Researcher: A valine on an exposed strand marks this site, pairing its backbone with a nanobody's CDR3 beside helices bearing lysines and hydrophobic side chains. The target is a putative glycosyl transferase domain protein from Chroococcales: MPSKIQVLLASGRAIIASVPAAGTAARAIERSGGGLVVNPEDPEALATAILKLYKNPDLANILGEKGRQYAEENYAFEKTLDQYEKLFSQVIS

The starting nanobody is: QVQLQESGGGLVQAGGSLRLSCAASGTTLSRHYTGWYRQAPGKEREFVATIVTDGSTYYADSVKGRFTISRDNAKNTVYLQMNSLKPEDTAVYYCAVHLLIIRRSRGDGTYWGQGTQVTVSS

Here is the predicted structure of the unmutated complex.
């Protein structure tokens, strides 16, 4: 399990991952129910996924909650969302 | 390929009950998020309920305690049991399946049924 995916799942926010569907990250997101997966090199699918979560806040919230639950059960994280948000901002920018 | 067929709508008096069904073909519902949405005339489509892959359920505040979403994996069908119906529940109800993997060839990964009318009279 890539460590970035573990941290993102624990954040409680819905994830959109541009990763190969057969890869480890995609399987983790699919098992957790914590996000959407789009194939790499598919900017239209990425834009579609972003718009889908923007227009469907109920779906985004549920995906985020399922991801956080999965991370708590499988990775034993006991960290606040603010700490994860700060870390994510530093890594993603 | 994914097709959803809703049924069970109709006219009912306030306080009554209806059960909506959403039968799916072309996909296995237990592998995806399946939800119910509704749209009243002149209003935007709104979330009603979702059942997720592990069977957990989520509800809009306006229906919590009155509506129950469930899934029968053997029949590949999702249900919405609607109790204590109010005139405000009058709408076209839509079933939707959200695939977690989005591909260009599959649109936005959401498939919709045709809708079924629910009318609650006072």

Modeller: All structures and binding effects here are computed and would need experimental confirmation. Numbering runs sequentially along each chain. Mutations are in the binder, and each mutant is compared with the working design, the best so far.

Researcher: R104 in CDR3 forms a salt bridge with target D42. How's binding affected by R104L?

Modeller: It isn't, really, in the prediction. Leucine finds no steady contact, while binder L100 and I101 gain packing and some contacts elsewhere fade. The salt bridge appears dispensable.

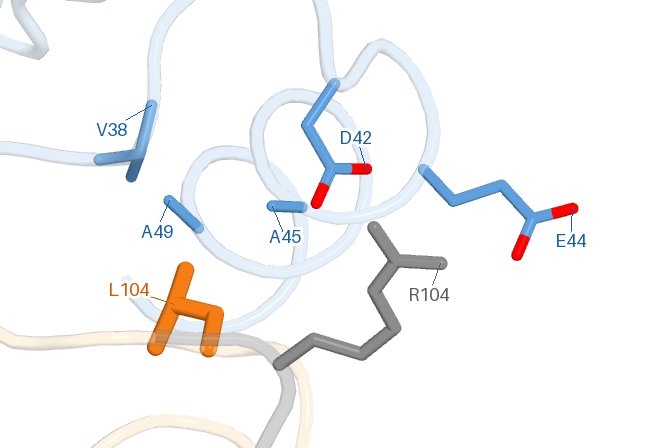
R104L near target D42 and E44, with the old side chain gray, the new one orange and target residues blue. Here and below, any dashes link polar atoms that lie close in one sampled model; only those that persist from model to model count as bonds in the text.

Researcher: I101 in CDR3 packs against target E30. Is I101K bad news for binding?

Modeller: Neither good nor bad, as modelled. Lysine keeps the packing and adds a salt bridge to E30, but exposed charge pairs often barely repay the cost of shedding water.

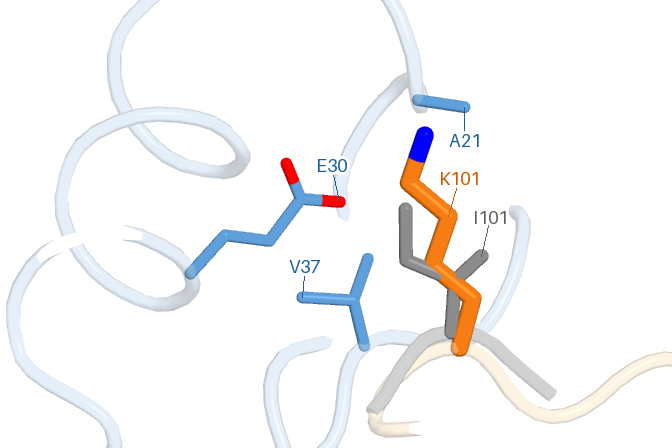
I101K beside target A21, E30 and V37.

Researcher: Y33 in CDR1 hydrogen-bonds to the target's G33 backbone and packs on G33, L59, I62 and L63. Y58 in CDR2 rests on target I62 and K66. Would Y33F with Y58G make the binder better?

Modeller: Probably not; the prediction looks worse. Phenylalanine packs on target L36, L59 and L63 but lacks the hydroxyl for that bond, and glycine only grazes I62. Either loss could be responsible.

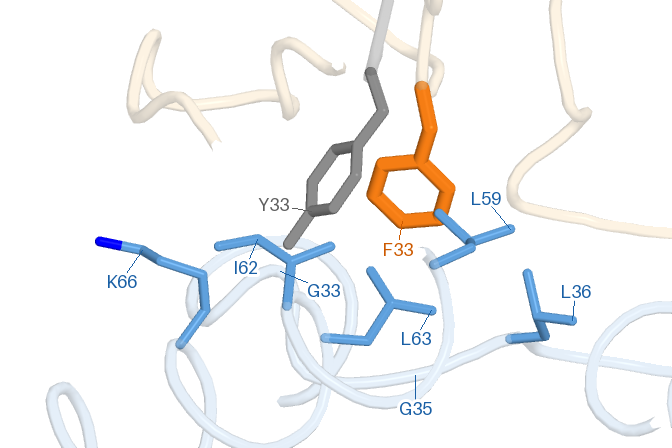
Y33F among target G33, L36, L59 and L63.

Researcher: Take that same Y33, plus CDR3's G109, which brushes target K52. Should Y33E with G109R be considered a gain-of-binding mutant?

Modeller: No, it loses much of its predicted binding, and no reliable pose emerges. A carboxylate would suit that hydrophobic patch poorly, and arginine might repel K52, but the effects can't be separated.

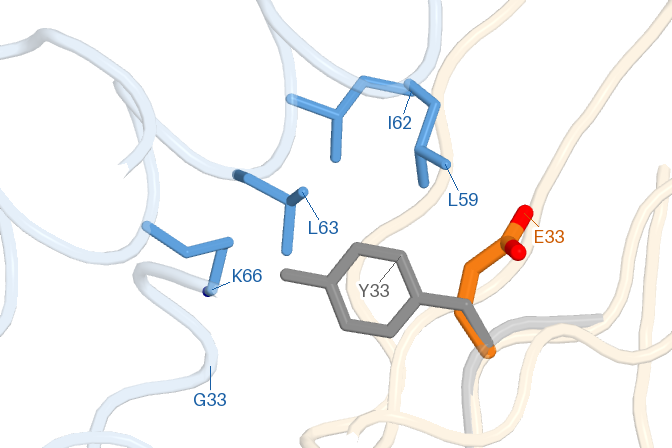
Y33E overlaid on the working design's pose, near target G33, L59, I62 and L63.

Researcher: In CDR2, S56 hydrogen-bonds to target K66, and Y58 covers I62 and K66. What does S56D with Y58H do to affinity?

Modeller: It leaves predicted affinity about where it was. Aspartate makes a salt bridge with K66, while histidine packs only on I62. A gain may offset a loss, or both may matter little.

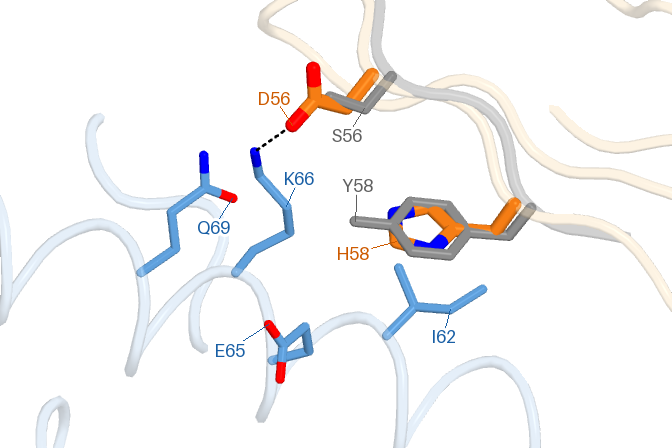
S56D and Y58H near target I62 and K66.

Researcher: T110 in CDR3 hydrogen-bonds to target K52. Can I order T110K without worrying about losing binding?

Modeller: No, binding is expected to drop, and the pose becomes uncertain. Replacing a hydrogen-bond acceptor with a positive charge beside a lysine probably introduces repulsion.

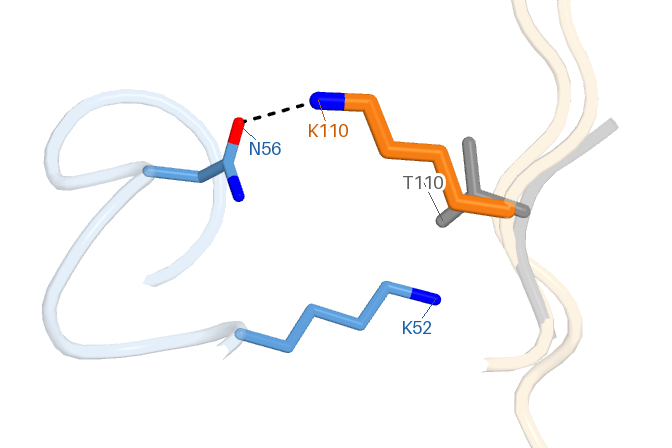
T110K near target K52 and N56.

Researcher: The binder's V52, in CDR2, packs against target K66. How's binding affected by V52Q?

Modeller: Very negatively, by prediction, with no dependable pose. Glutamine may be too long for a spot where a compact, branched side chain meets the lysine.

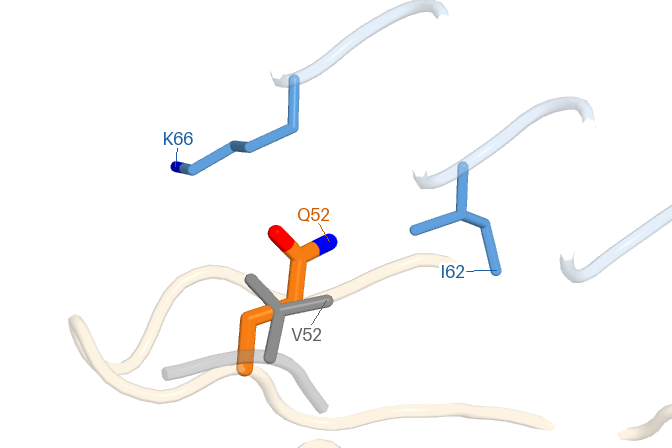
V52Q beside target I62 and K66.

Researcher: In CDR3, L99 grazes target L36 and K52, and the D108 backbone hydrogen-bonds to K52. Is L99G with D108Y bad news?

Modeller: Yes, very bad news for predicted binding, and the placement is unresolved. Glycine could loosen the loop, while tyrosine adds bulk and removes a negative charge near K52. Either might explain it.

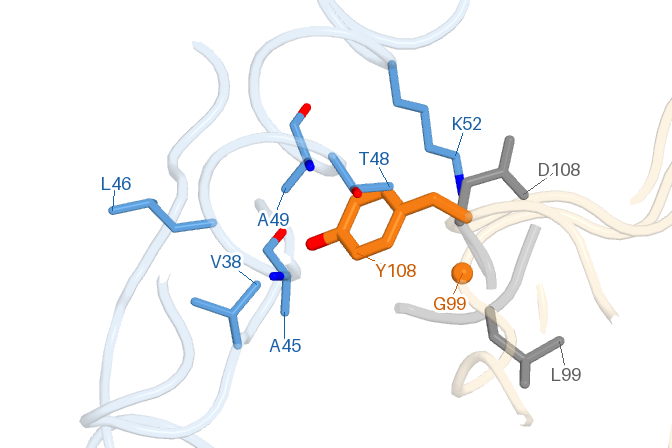
D108Y and L99G overlaid on the working design's pose, near target T48, A49 and K52.

Researcher: I102 in CDR3 pairs its backbone with target V37 and packs on L36 and A49, and R104 bridges to target D42. Would I102L with R104V make the binder better?

Modeller: Probably not; the prediction looks unchanged. Leucine keeps the backbone bond and packs on target V38 and A49, while valine has no lasting partner. Backbone pairing may matter more than the exact hydrophobic shape.

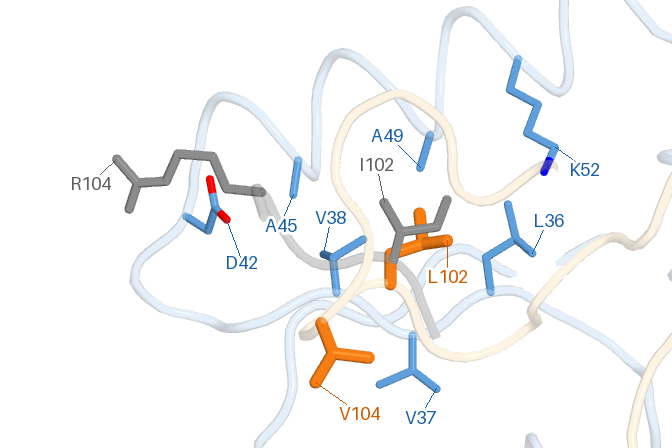
I102L and R104V near target V37, V38, D42 and A49.

Researcher: Back to I101, which leans on target E30. Should I101T be considered a gain-of-binding mutant?

Modeller: No, the computed effect is neutral. Threonine trades packing for a hydrogen bond to E30. Hydrophobic, charged and polar side chains all seem acceptable here.

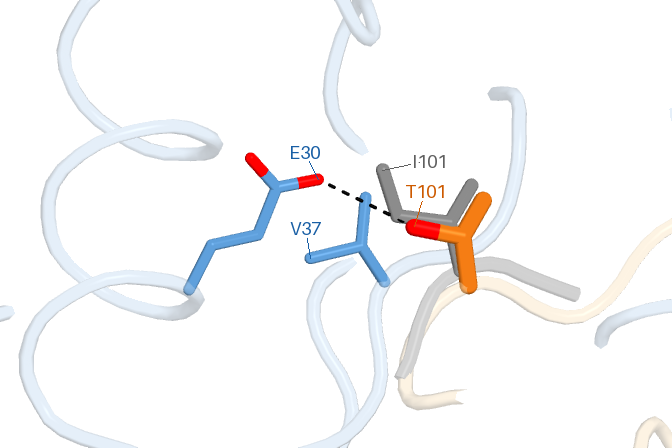
I101T beside target E30 and V37.

Researcher: L100 in CDR3 pairs backbones with target V37, and D108 bonds to target K52. What does L100Y with D108H do to affinity?

Modeller: It sharply reduces predicted affinity, leaving no trustworthy pose. Tyrosine might crowd the strand pairing. Both mutants replacing D108 fare badly, but neither changes it alone.

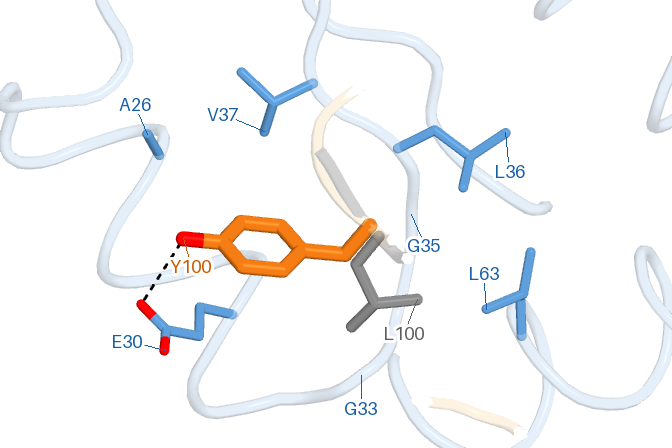
L100Y near target E30, G33, L36 and V37.

Researcher: Binder V52 packs on target K66, and S105 in CDR3 has no steady contact. Can I order V52T with S105G without worrying about losing binding?

Modeller: Yes, binding is predicted to improve, and this becomes the working design. Threonine still packs on K66, and binder S56 now does too; binder I102 gains packing on target A45. Threonine preserves valine's compact shape, unlike glutamine, and glycine, still without a partner, may ease a turn. Neither can take sole credit.

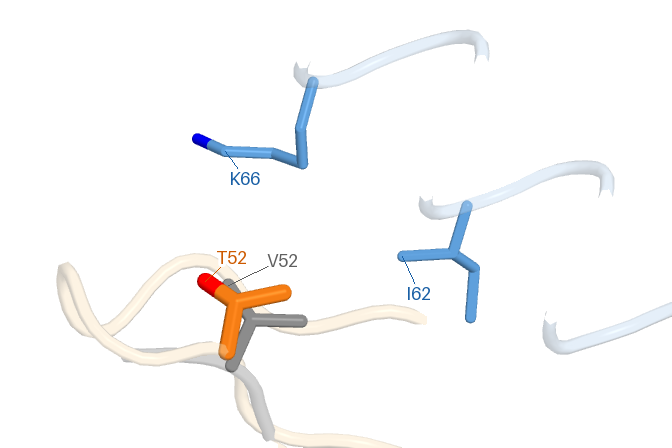
V52T beside target I62 and K66.

Researcher: L99 only skims target L36 and K52. How's binding affected by L99R?

Modeller: Hardly at all, in the model. Arginine skims the same residues, which suggests this side chain sits largely outside the interface.

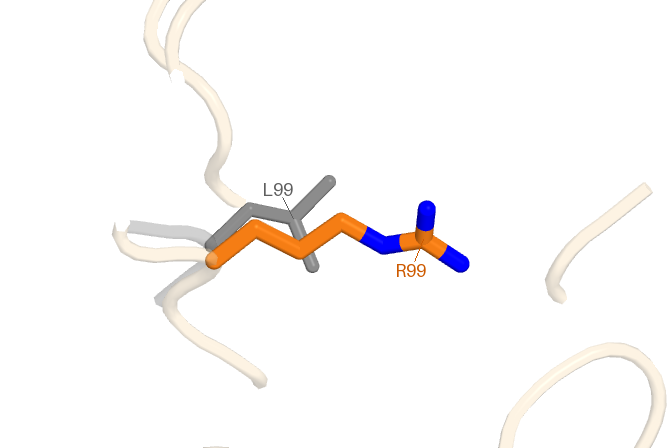
L99R, with no target residue close enough to draw.

Researcher: Y58 now packs on target I62, E65 and K66, and R104 bridges to target D42 and E44. Is Y58S with R104E bad news?

Modeller: No, predicted binding is about level. Serine just reaches I62, and glutamate only brushes target N39. Neither the ring nor those salt bridges seems essential.

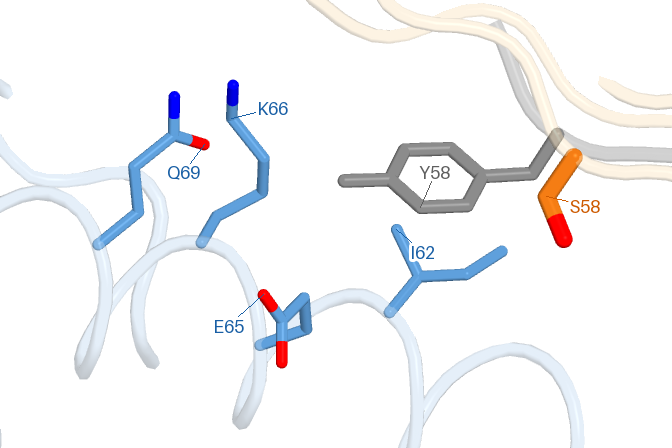
Y58S near target I62, E65 and K66.

Researcher: R106 in CDR3 has no stable contact with the target. Would R106Q make the binder better?

Modeller: Probably, yes, and by a large predicted margin, so it joins the working design. Glutamine has no partner either. Elsewhere, binder H98 gains a hydrogen bond to target K52, F47 packs on target I62, and I101 on target V37, while I102 loses some packing and R104 its bridge to target E44. Less positive charge or a resettled loop might help, but direct contacts don't explain it.

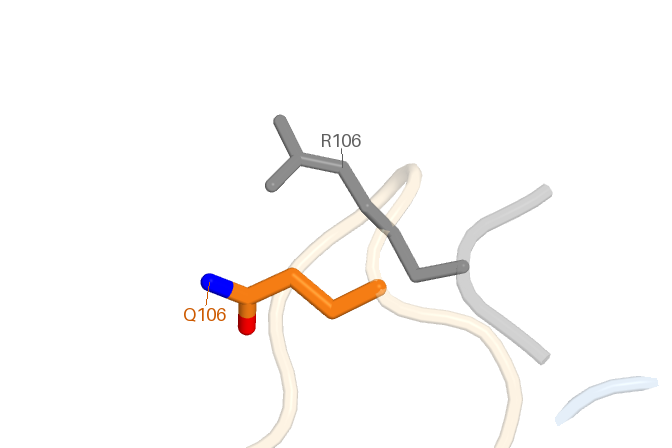
R106Q, with no target residue near enough to show.

Researcher: G107 in CDR3 grazes target T48. Should G107T be considered a gain-of-binding mutant?

Modeller: No, the predicted loss is large. Threonine still grazes T48, but target K52 loses its hydrogen bond from binder H98 and its packing with D108. The loop may need a backbone shape that glycine adopts more easily.

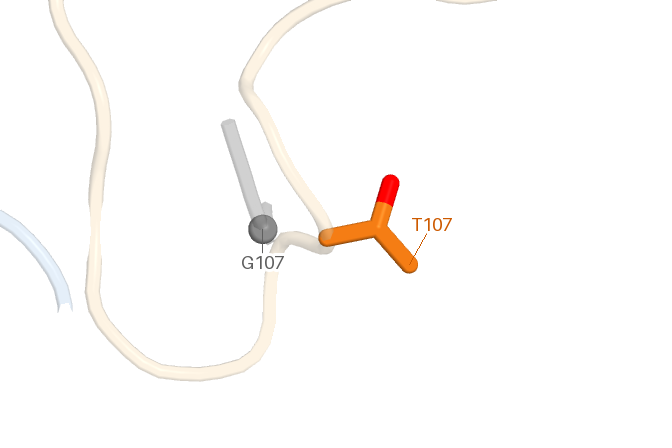
G107T, with no target residue within drawing range.

Researcher: L99 lightly touches target L36, and Q106 has no steady partner. What does L99P with Q106S do to affinity?

Modeller: It reduces predicted affinity. Proline grazes target L36 and K52, and serine stays unengaged. Binder D108 loses its hold on K52, with the G109 backbone bonding there instead. Proline may distort the loop, though serine could contribute. The working design stays.

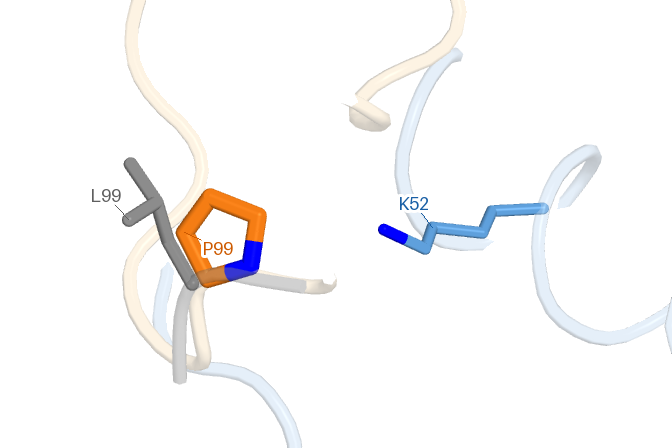
L99P near target K52.

Researcher: Which design comes out best overall?

Modeller: The one carrying V52T, S105G and R106Q, predicted to bind far better than the start, with a confidently modelled interface: QVQLQESGGGLVQAGGSLRLSCAASGTTLSRHYTGWYRQAPGKEREFVATITTDGSTYYADSVKGRFTISRDNAKNTVYLQMNSLKPEDTAVYYCAVHLLIIRRGQGDGTYWGQGTQVTVSS

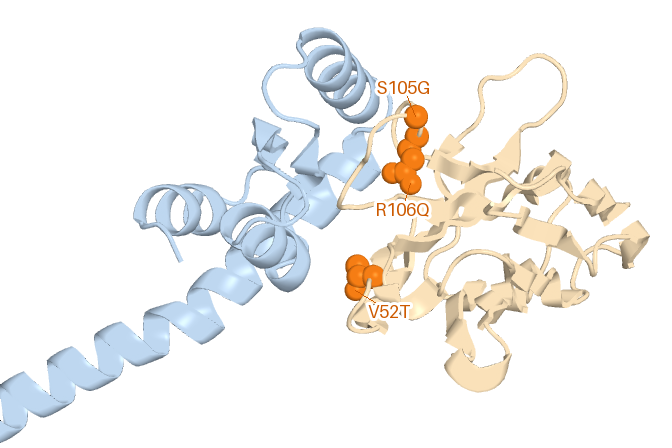
The final complex, with the target pale blue, the binder pale orange and the changed side chains as orange spheres.

Researcher: So what does this target want from a binder?

Modeller: The predictions favor backbone pairing with target V37 through binder L100 and I102, and tyrosine at binder 33, bonding to target G33 and packing on I62 and L63. Around target K66, they favor a compact, branched residue at binder 52, with polar or acidic partners at 54 and 56. Target K52 is best met by binder H98, D108 and T110, in a loop with glycine at 107 and glutamine rather than arginine at 106.

Binder positions 101 and 104 tolerate varied chemistry, and added salt bridges bring no clear predicted gain. The predictions argue against lysine at 110, glutamine at 52 and threonine at 107. Replacing Y33, L100, D108 or G109, or putting glycine or proline at 99, also looks risky, though that evidence comes only from paired mutations.